# Substitutions in a nanobody modelled against a zinc ribbon protein

The target is a zinc ribbon domain-containing protein from the Asgard group.

Target sequence: MDCPVCGRPIIENGEYCKYHDEANSNLYSSYEEWKKALPISWIEYLIEVEERKETGKWVKELIEYFRTIKSL

Starting nanobody (each chain is numbered sequentially): QVQLVESGGGLVQAGGSLRLSCAASGRTEEIFAVGWFRQAPGKEREIVGAINIGPGSTYYADSVRGRVTISRDYAQNTVYLQMNSLKPEDTAVYYCAAISAYSTNTDFREENFAYWGQGTQVTVSS

Here is the predicted structure of the unmutated complex.
């Protein structure tokens, strides 16, 4: 099966390729830390993360994917 | 709008197993987490367990720990509650519910669940 973000093979028992799987994990782990600092929704968090220059390309691709599959 | 529909309830003997399904439709991208709740006659509704849809991490209430498993199927937009070693005290209406991706509170507390199914009856005979 192919990664829905990029078409690479997905990891065993996973949803994404290894690059987007790691990006997905990091995105969620970071959200847990942001929630400790401020009242922020998942949607607001994605907007903030995407705007930052230091955010990696795998994470930005994943956020763009979330927008293309549904109204985010 | 998000719609949640439970299925799989019914009559089962004590010691038996049952799998409940929660099918999601509509704006499913707005779902951050799914929880299972139950309400027995004369009792307050209580959480059974929950799953964070993205990372797949789960929570189980102490009363059911070790006897239930929550899993998800992205292709079917469905979350399952597998219940084993059922007891008469598990008799209840079971609800699936979801936390919105727009919520600023994602703790697994009943008040943080914005979308609810209609419920499915589970009856465990002795």
């Amino acid at each position: 099966m192919d990664c829905p973000v990029c078409g690479r093979p997905i990891i065993e028992n996973g949803e994404y390729c290894k690059y987007h799987d790691e990006a997905n994990s990091n995105l969620y782990s970071s959200y847990e830390e942001w929630k400790k600092a401020l009242p922020i929704s998942w949607i607001e968090y994605l907007i903030e993360v995407e705007e930052r220059k230091e955010t990696g390309k795998w994470v930005k691709e994943l956020i763009e994917y979330f927008r293309t599959i549904k109204s985010l | 709008q998000v719609q949640l529909v439970e299925s799989g309830g019914g009559l089962v003997q004590a010691g038996g197993s049952l799998r409940l399904s929660c099918a999601a439709s509509g704006r499913t991208e707005e779902i951050f987490a799914v929880g299972w709740f139950r309400q027995a006659p004369g009792k307050e509704r209580e959480i059974v367990g929950a799953i964070n849809i993205g990372p797949g991490s789960t929570y189980y209430a102490d009363s059911v720990r070790g006897r239930v498993t929550i899993s998800r199927d992205y292709a079917q937009n469905t979350v399952y509650l597998q219940m084993n070693s059922l007891k008469p005290e598990d008799t209840a209406v079971y609800y699936c519910a979801a936390i919105s991706a727009y919520s600023t509170n994602t703790d697994f507390r009943e008040e943080n669940f914005a979308y609810w199914g209609q419920g499915t009856q589970v009856t465990v005979s002795s």

None of these binders has been made or assayed, and all structures and effects on binding are computed predictions.

1. P55G scores above the starting design. In the binder's CDR2, P55 packs against target Y28, whereas G55 only grazes target E15 and N24. Its neighbours take over: N52 now rests on Y28, and the backbone of G54 hydrogen-bonds to target Y16 and Y28. Replacing rigid proline with flexible glycine probably lets the loop settle closer to the surface. This mutant becomes the template.

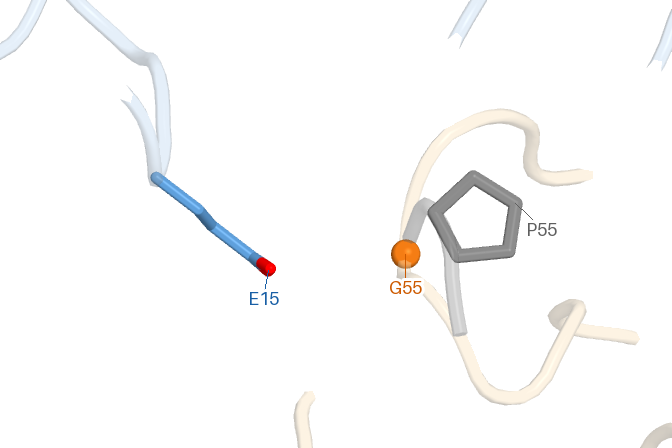
P55G near target E15, with the old binder laid onto the new pose; the old side chain is gray, the new one orange and the target's residues blue. Each close-up shows one of several predicted models, with close polar atoms joined by dashes; only those that persist from model to model count as bonds in the text.

2. F32L is predicted to be strongly deleterious. F32, in CDR1, lies against an aromatic cluster formed by target Y28, Y31 and W42, and with leucine no reliable binding pose emerges. Leucine is still hydrophobic, so the cluster appears to need the size or flat face of a ring as well. The template keeps F32.

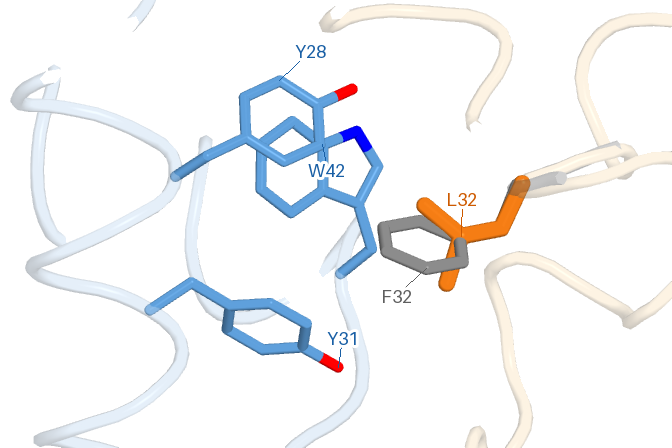
F32L with target Y28, Y31 and W42.

3. G54S scores far below the template. G54 bonds through its backbone to target Y16 and Y28, and the serine mutant cannot be placed on the target with confidence. Even a small side chain may crowd this close approach, or disfavor a backbone conformation that glycine adopts easily.

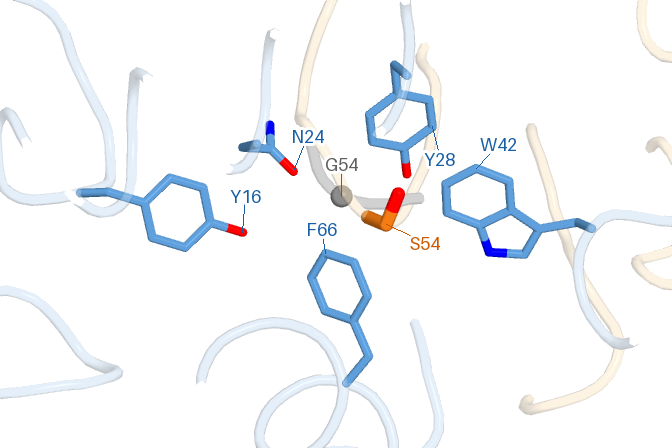
G54S laid onto the template's pose, among target Y16, N24, Y28, W42 and F66.

4. N52S+G55A is expected to reduce affinity sharply, and its pose is uncertain. Serine shortens the CDR2 side chain that rests on target Y28, while alanine restricts the backbone beside target E15 and N24. Either could undo the arrangement reached in mutant 1.

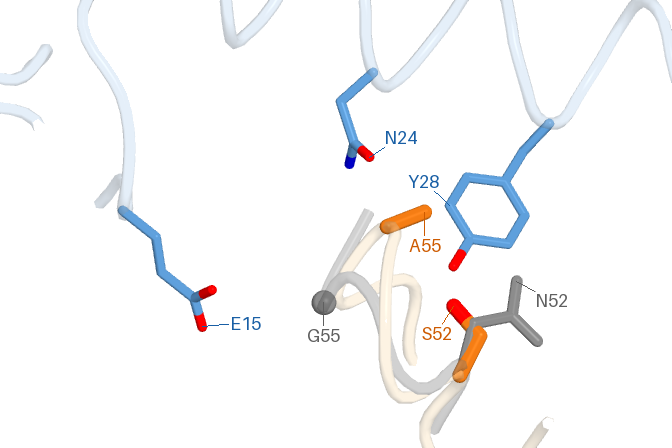
N52S+G55A laid onto the template's pose, with target E15, N24 and Y28.

5. V34S+G54F+Y102I is predicted to be severely damaging, with no credible complex. In the template, V34 of CDR1 brushes target L72, and Y102 of CDR3 packs on target I43. Both lose nonpolar surface, but the ring at position 54 is a likely sufficient cause, since even serine there scores poorly.

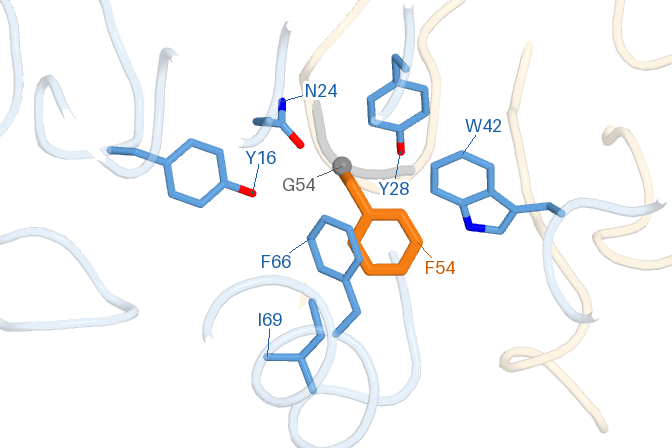
G54F laid onto the template's pose, surrounded by target Y16, N24, Y28, W42, F66 and I69.

6. N52I+A101V+Y102F is expected to enhance affinity. I52 offers target Y28 a fully nonpolar partner. In CDR3, V101 keeps the backbone-to-backbone hydrogen bonds to target W42 and I43 and extends its packing from I43 to W42, while F102 covers I43 as tyrosine did. G54 trades its bonds to target Y16 and Y28 for one to N24, and T104 no longer packs on target I40. Better hydrophobic packing plausibly explains the gain, although this mutant cannot apportion it. All three substitutions enter the template.

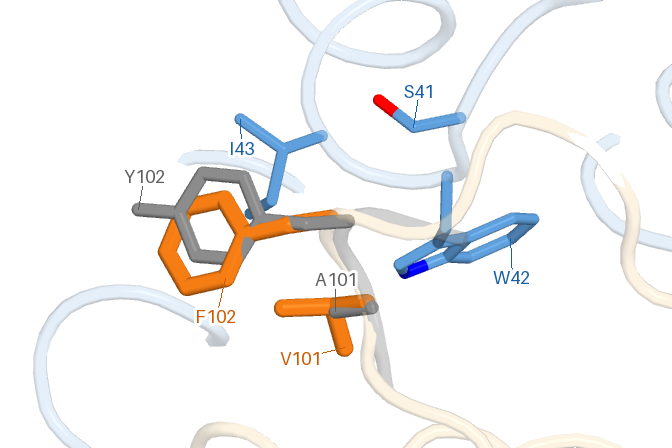
A101V and Y102F beside target S41, W42 and I43.

7. F32L+G54D+V101N falls far below the new template and yields no dependable pose. It removes the ring lying on target Y31 and W42, adds a charge where the backbone meets target N24, and puts a polar amide against target W42 and I43. F32L is already damaging alone, so little can be concluded about the other two.

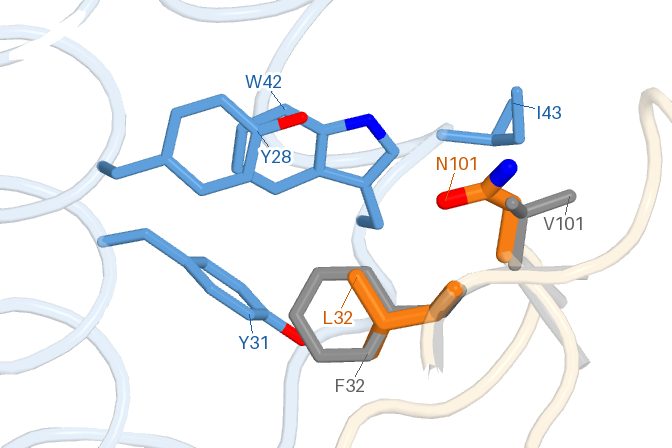
V101N and F32L laid onto the template's pose, with target Y28, Y31, W42 and I43.

8. For I31M+F102Q, the prediction is strongly deleterious, and the binding mode is unresolved. The binder's I31, in CDR1, packs on target L72, and F102 on target I43. Glutamine is a poor chemical match for isoleucine, and methionine is more flexible than the branched residue it replaces, so both nonpolar contacts may suffer.

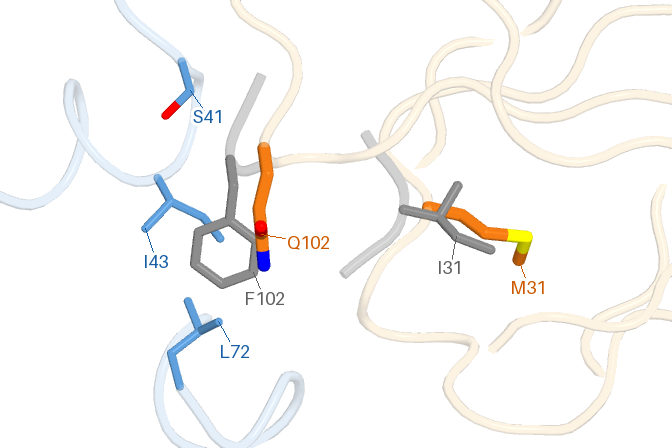
F102Q and I31M with target S41, I43 and L72.

9. E29P+F32L+T104R is expected to reduce affinity greatly, with no trustworthy pose. In the template, E29 of CDR1 leans on target K70, and T104 of CDR3 packs on target P39 while bonding backbone to backbone with I40. Proline could distort one loop and arginine crowd the other, but the loss of the F32 ring may be explanation enough.

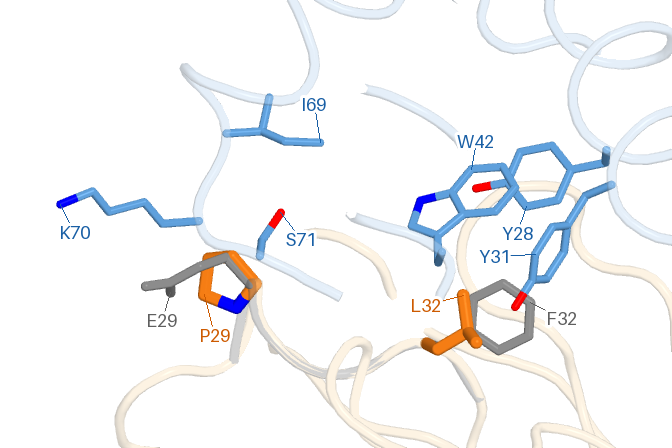
F32L and E29P laid onto the template's pose, near target Y28, Y31, W42, I69, K70 and S71.

10. T28W+F102Y is predicted to be beneficial. The restored Y102 packs on target I43, as phenylalanine did. The binder's T28, in CDR1, skims target K70, S71 and L72, yet W28 makes no lasting contact. The new interactions lie elsewhere: R27 hydrogen-bonds to the backbone of target S71, and the T106 backbone to target K35, while I53 leaves target L72. The benefit may therefore come indirectly from loop positioning, and neither substitution can be singled out. Both are carried forward.

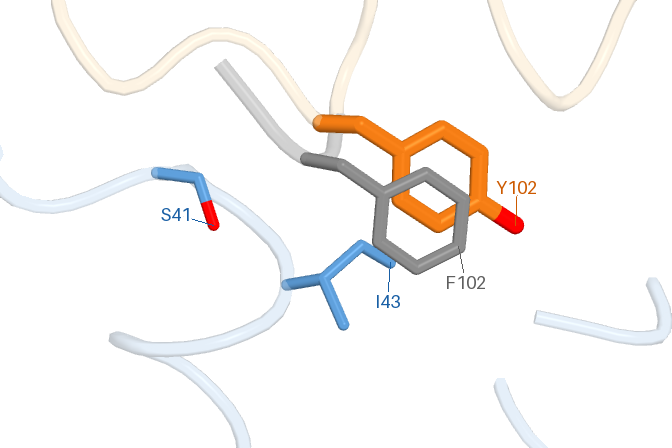
F102Y beside target S41 and I43.

11. E29F+I52Y+G55N scores far below this template. F29 still packs on target K70, but without a charge to complement the lysine. Y52 gives up the packing on target Y28 and merely grazes target E32, leaving N55 to rest on Y28. R27 loses its bond to target S71, and T106 its hold on target Y31. The bulkier residues seem to shift the binder enough to disturb distant contacts.

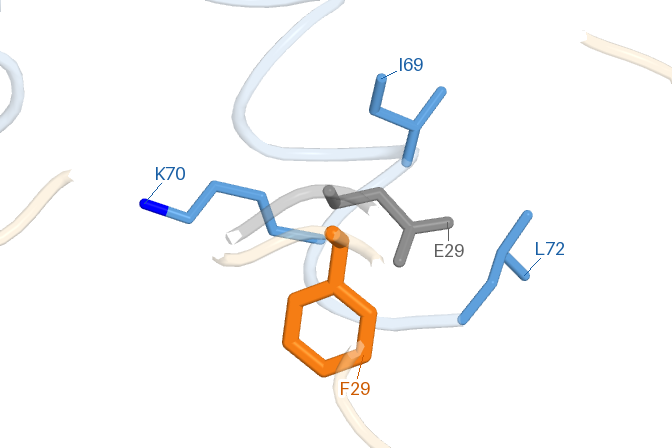
E29F near target I69, K70 and L72.

12. T104A is predicted to be neutral. Alanine gives up the packing on target P39 but preserves the backbone hydrogen bond to target I40, which suggests that the main chain matters more here than the side chain. With no clear gain, the template retains threonine.

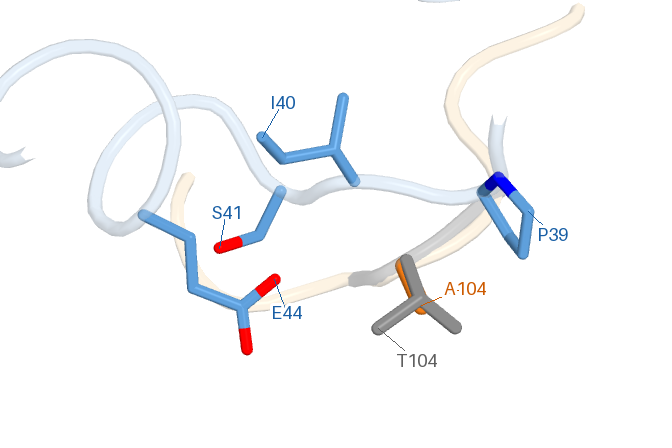
T104A with target P39, I40, S41 and E44.

13. V101A is expected to reduce affinity substantially. Alanine keeps both the backbone bonds and the packing with target W42 and I43, so the local contacts do not explain the size of the loss. Farther away, R27 releases target S71 and T106 releases target Y31, although T104 gains packing on target I40. Valine's branched side chain may fill the site better and steady CDR3, which would support a role for it in mutant 6.

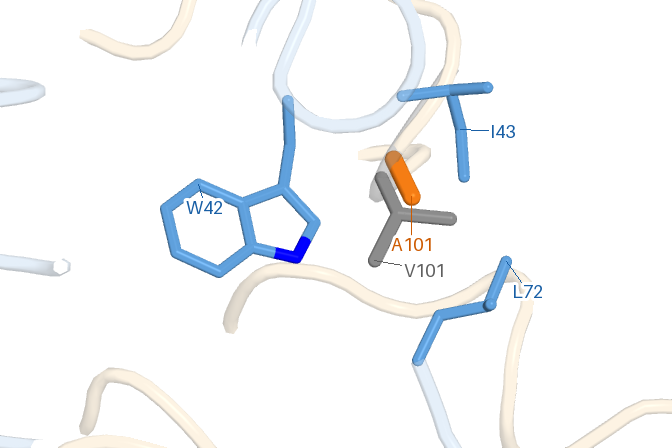
V101A with target W42, I43 and L72.

14. T106L is predicted to be highly damaging, and no convincing pose remains. T106, in CDR3, hydrogen-bonds to target Y31 and K35, packs on Y31 and also reaches K35 through its backbone. Leucine is larger and has no hydroxyl, and so probably can neither fit this site nor satisfy its polar groups.

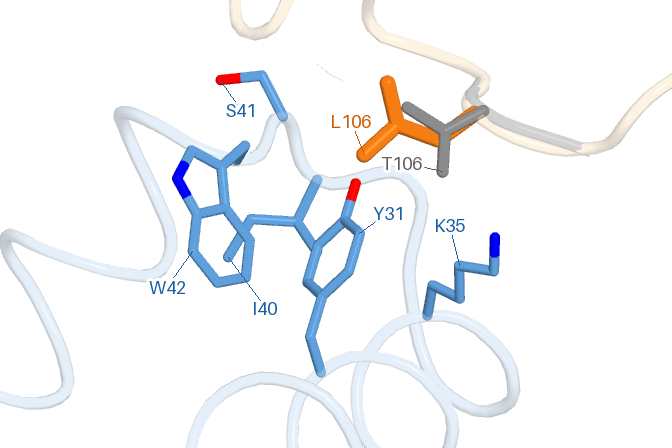
T106L laid onto the template's pose, among target Y31, K35, I40, S41 and W42.

15. F32L+G54A+S103L scores well below the template, a large loss that leaves the pose in doubt. S103, in CDR3, lightly touches target Y31, I40, S41 and W42, where leucine might be cramped. That effect cannot be separated from shrinking F32 at the target's aromatic cluster and adding a methyl group at G54 beside target N24.

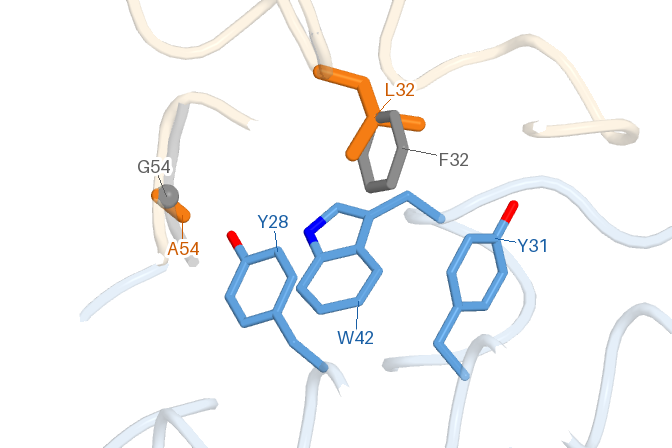
F32L and G54A laid onto the template's pose, with target Y28, Y31 and W42.

16. With I52L+V101W, predicted affinity drops steeply and no well-defined complex forms. Leucine changes the branching of the residue on target Y28, and tryptophan adds a large ring system where the backbone must approach target W42 and I43. Crowding at position 101 seems the likelier cause, though it is not tested alone.

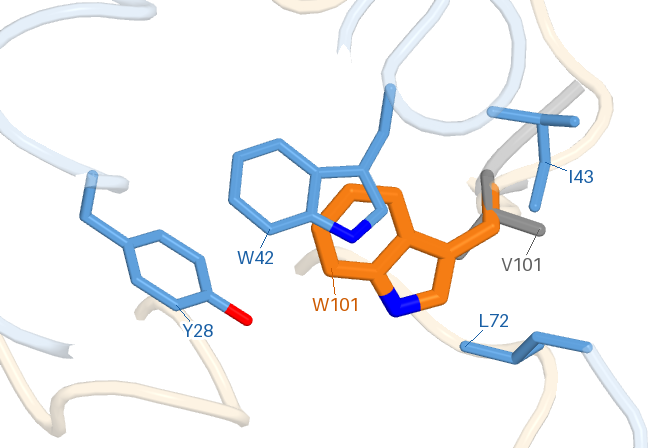
V101W laid onto the template's pose, with target Y28, W42, I43 and L72.

17. T106N is predicted to be markedly deleterious. Asparagine still hydrogen-bonds to target Y31 and K35, but loses the packing on Y31 and the backbone bond to K35. The salt bridge from binder D107 to K35 and the bond from R27 to target S71 also disappear, and new packing of T104 on target I40 and S41 does not compensate. Taken with T106L, this suggests that the site needs threonine's compact combination of hydroxyl and methyl groups.

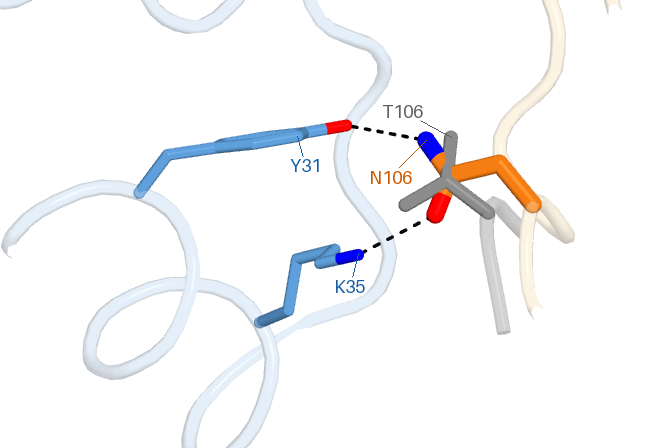
T106N with target Y31 and K35.

18. E29Y+F32M+G54W is expected to reduce affinity severely, and the mutant has no reliable pose. It removes the acid beside target K70, replaces the ring on target Y28, Y31 and W42 with a flexible chain, and puts the largest side chain at the glycine bonded to target N24. The latter two positions have each been sensitive to a single substitution, so either could account for the result.

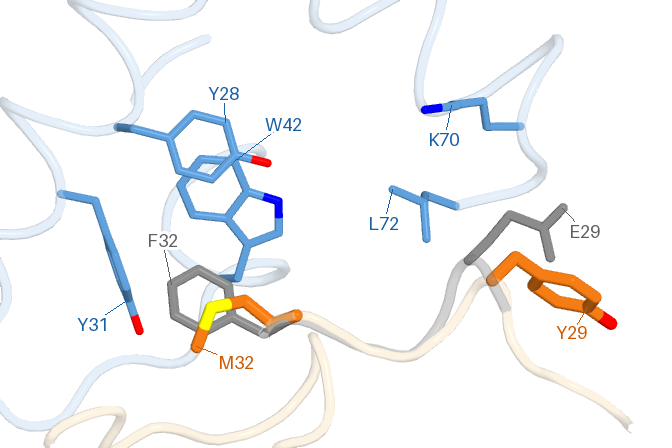
E29Y and F32M laid onto the template's pose, with target Y28, Y31, W42, K70 and L72.

The best design is mutant 10, which carries T28W+N52I+P55G+A101V relative to the start. It scores far above the starting nanobody, and its interface is modelled with confidence.

Final sequence: QVQLVESGGGLVQAGGSLRLSCAASGRWEEIFAVGWFRQAPGKEREIVGAIIIGGGSTYYADSVRGRVTISRDYAQNTVYLQMNSLKPEDTAVYYCAAISVYSTNTDFREENFAYWGQGTQVTVSS

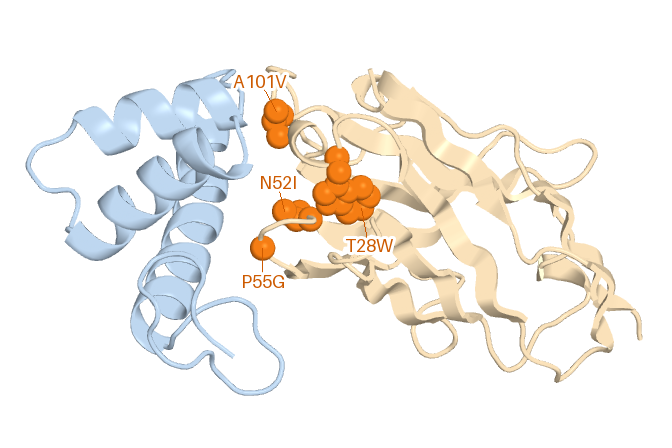
The final complex, with the target in pale blue, the binder in pale orange and the side chains that differ from the start as orange spheres.

The predictions favor a binder that covers the target's aromatic cluster of Y28, Y31 and W42 with phenylalanine at position 32, flanked by isoleucine at 52 on Y28. CDR3 should pair its backbone with target I40, W42 and I43, with a medium-sized branched valine at 101 and tyrosine or phenylalanine at 102 over I43. Target Y31 and K35 are best met by threonine at 106, with D107 supplying a salt bridge to K35. Glycines at 54 and 55 appear to let CDR2 lie close to target N24 and Y28. At the edge, R27 bonds to target S71 and E29 rests on K70, though neither is tested alone, and position 104 accepts alanine as well as threonine.

The changes that the predictions disfavor most clearly are losing the ring at 32, adding a side chain at 54, shrinking V101 and replacing T106 with leucine or asparagine. Bulky residues at 52 and 101 and a polar residue at 102 also look unfavorable, but that evidence comes only from combined substitutions.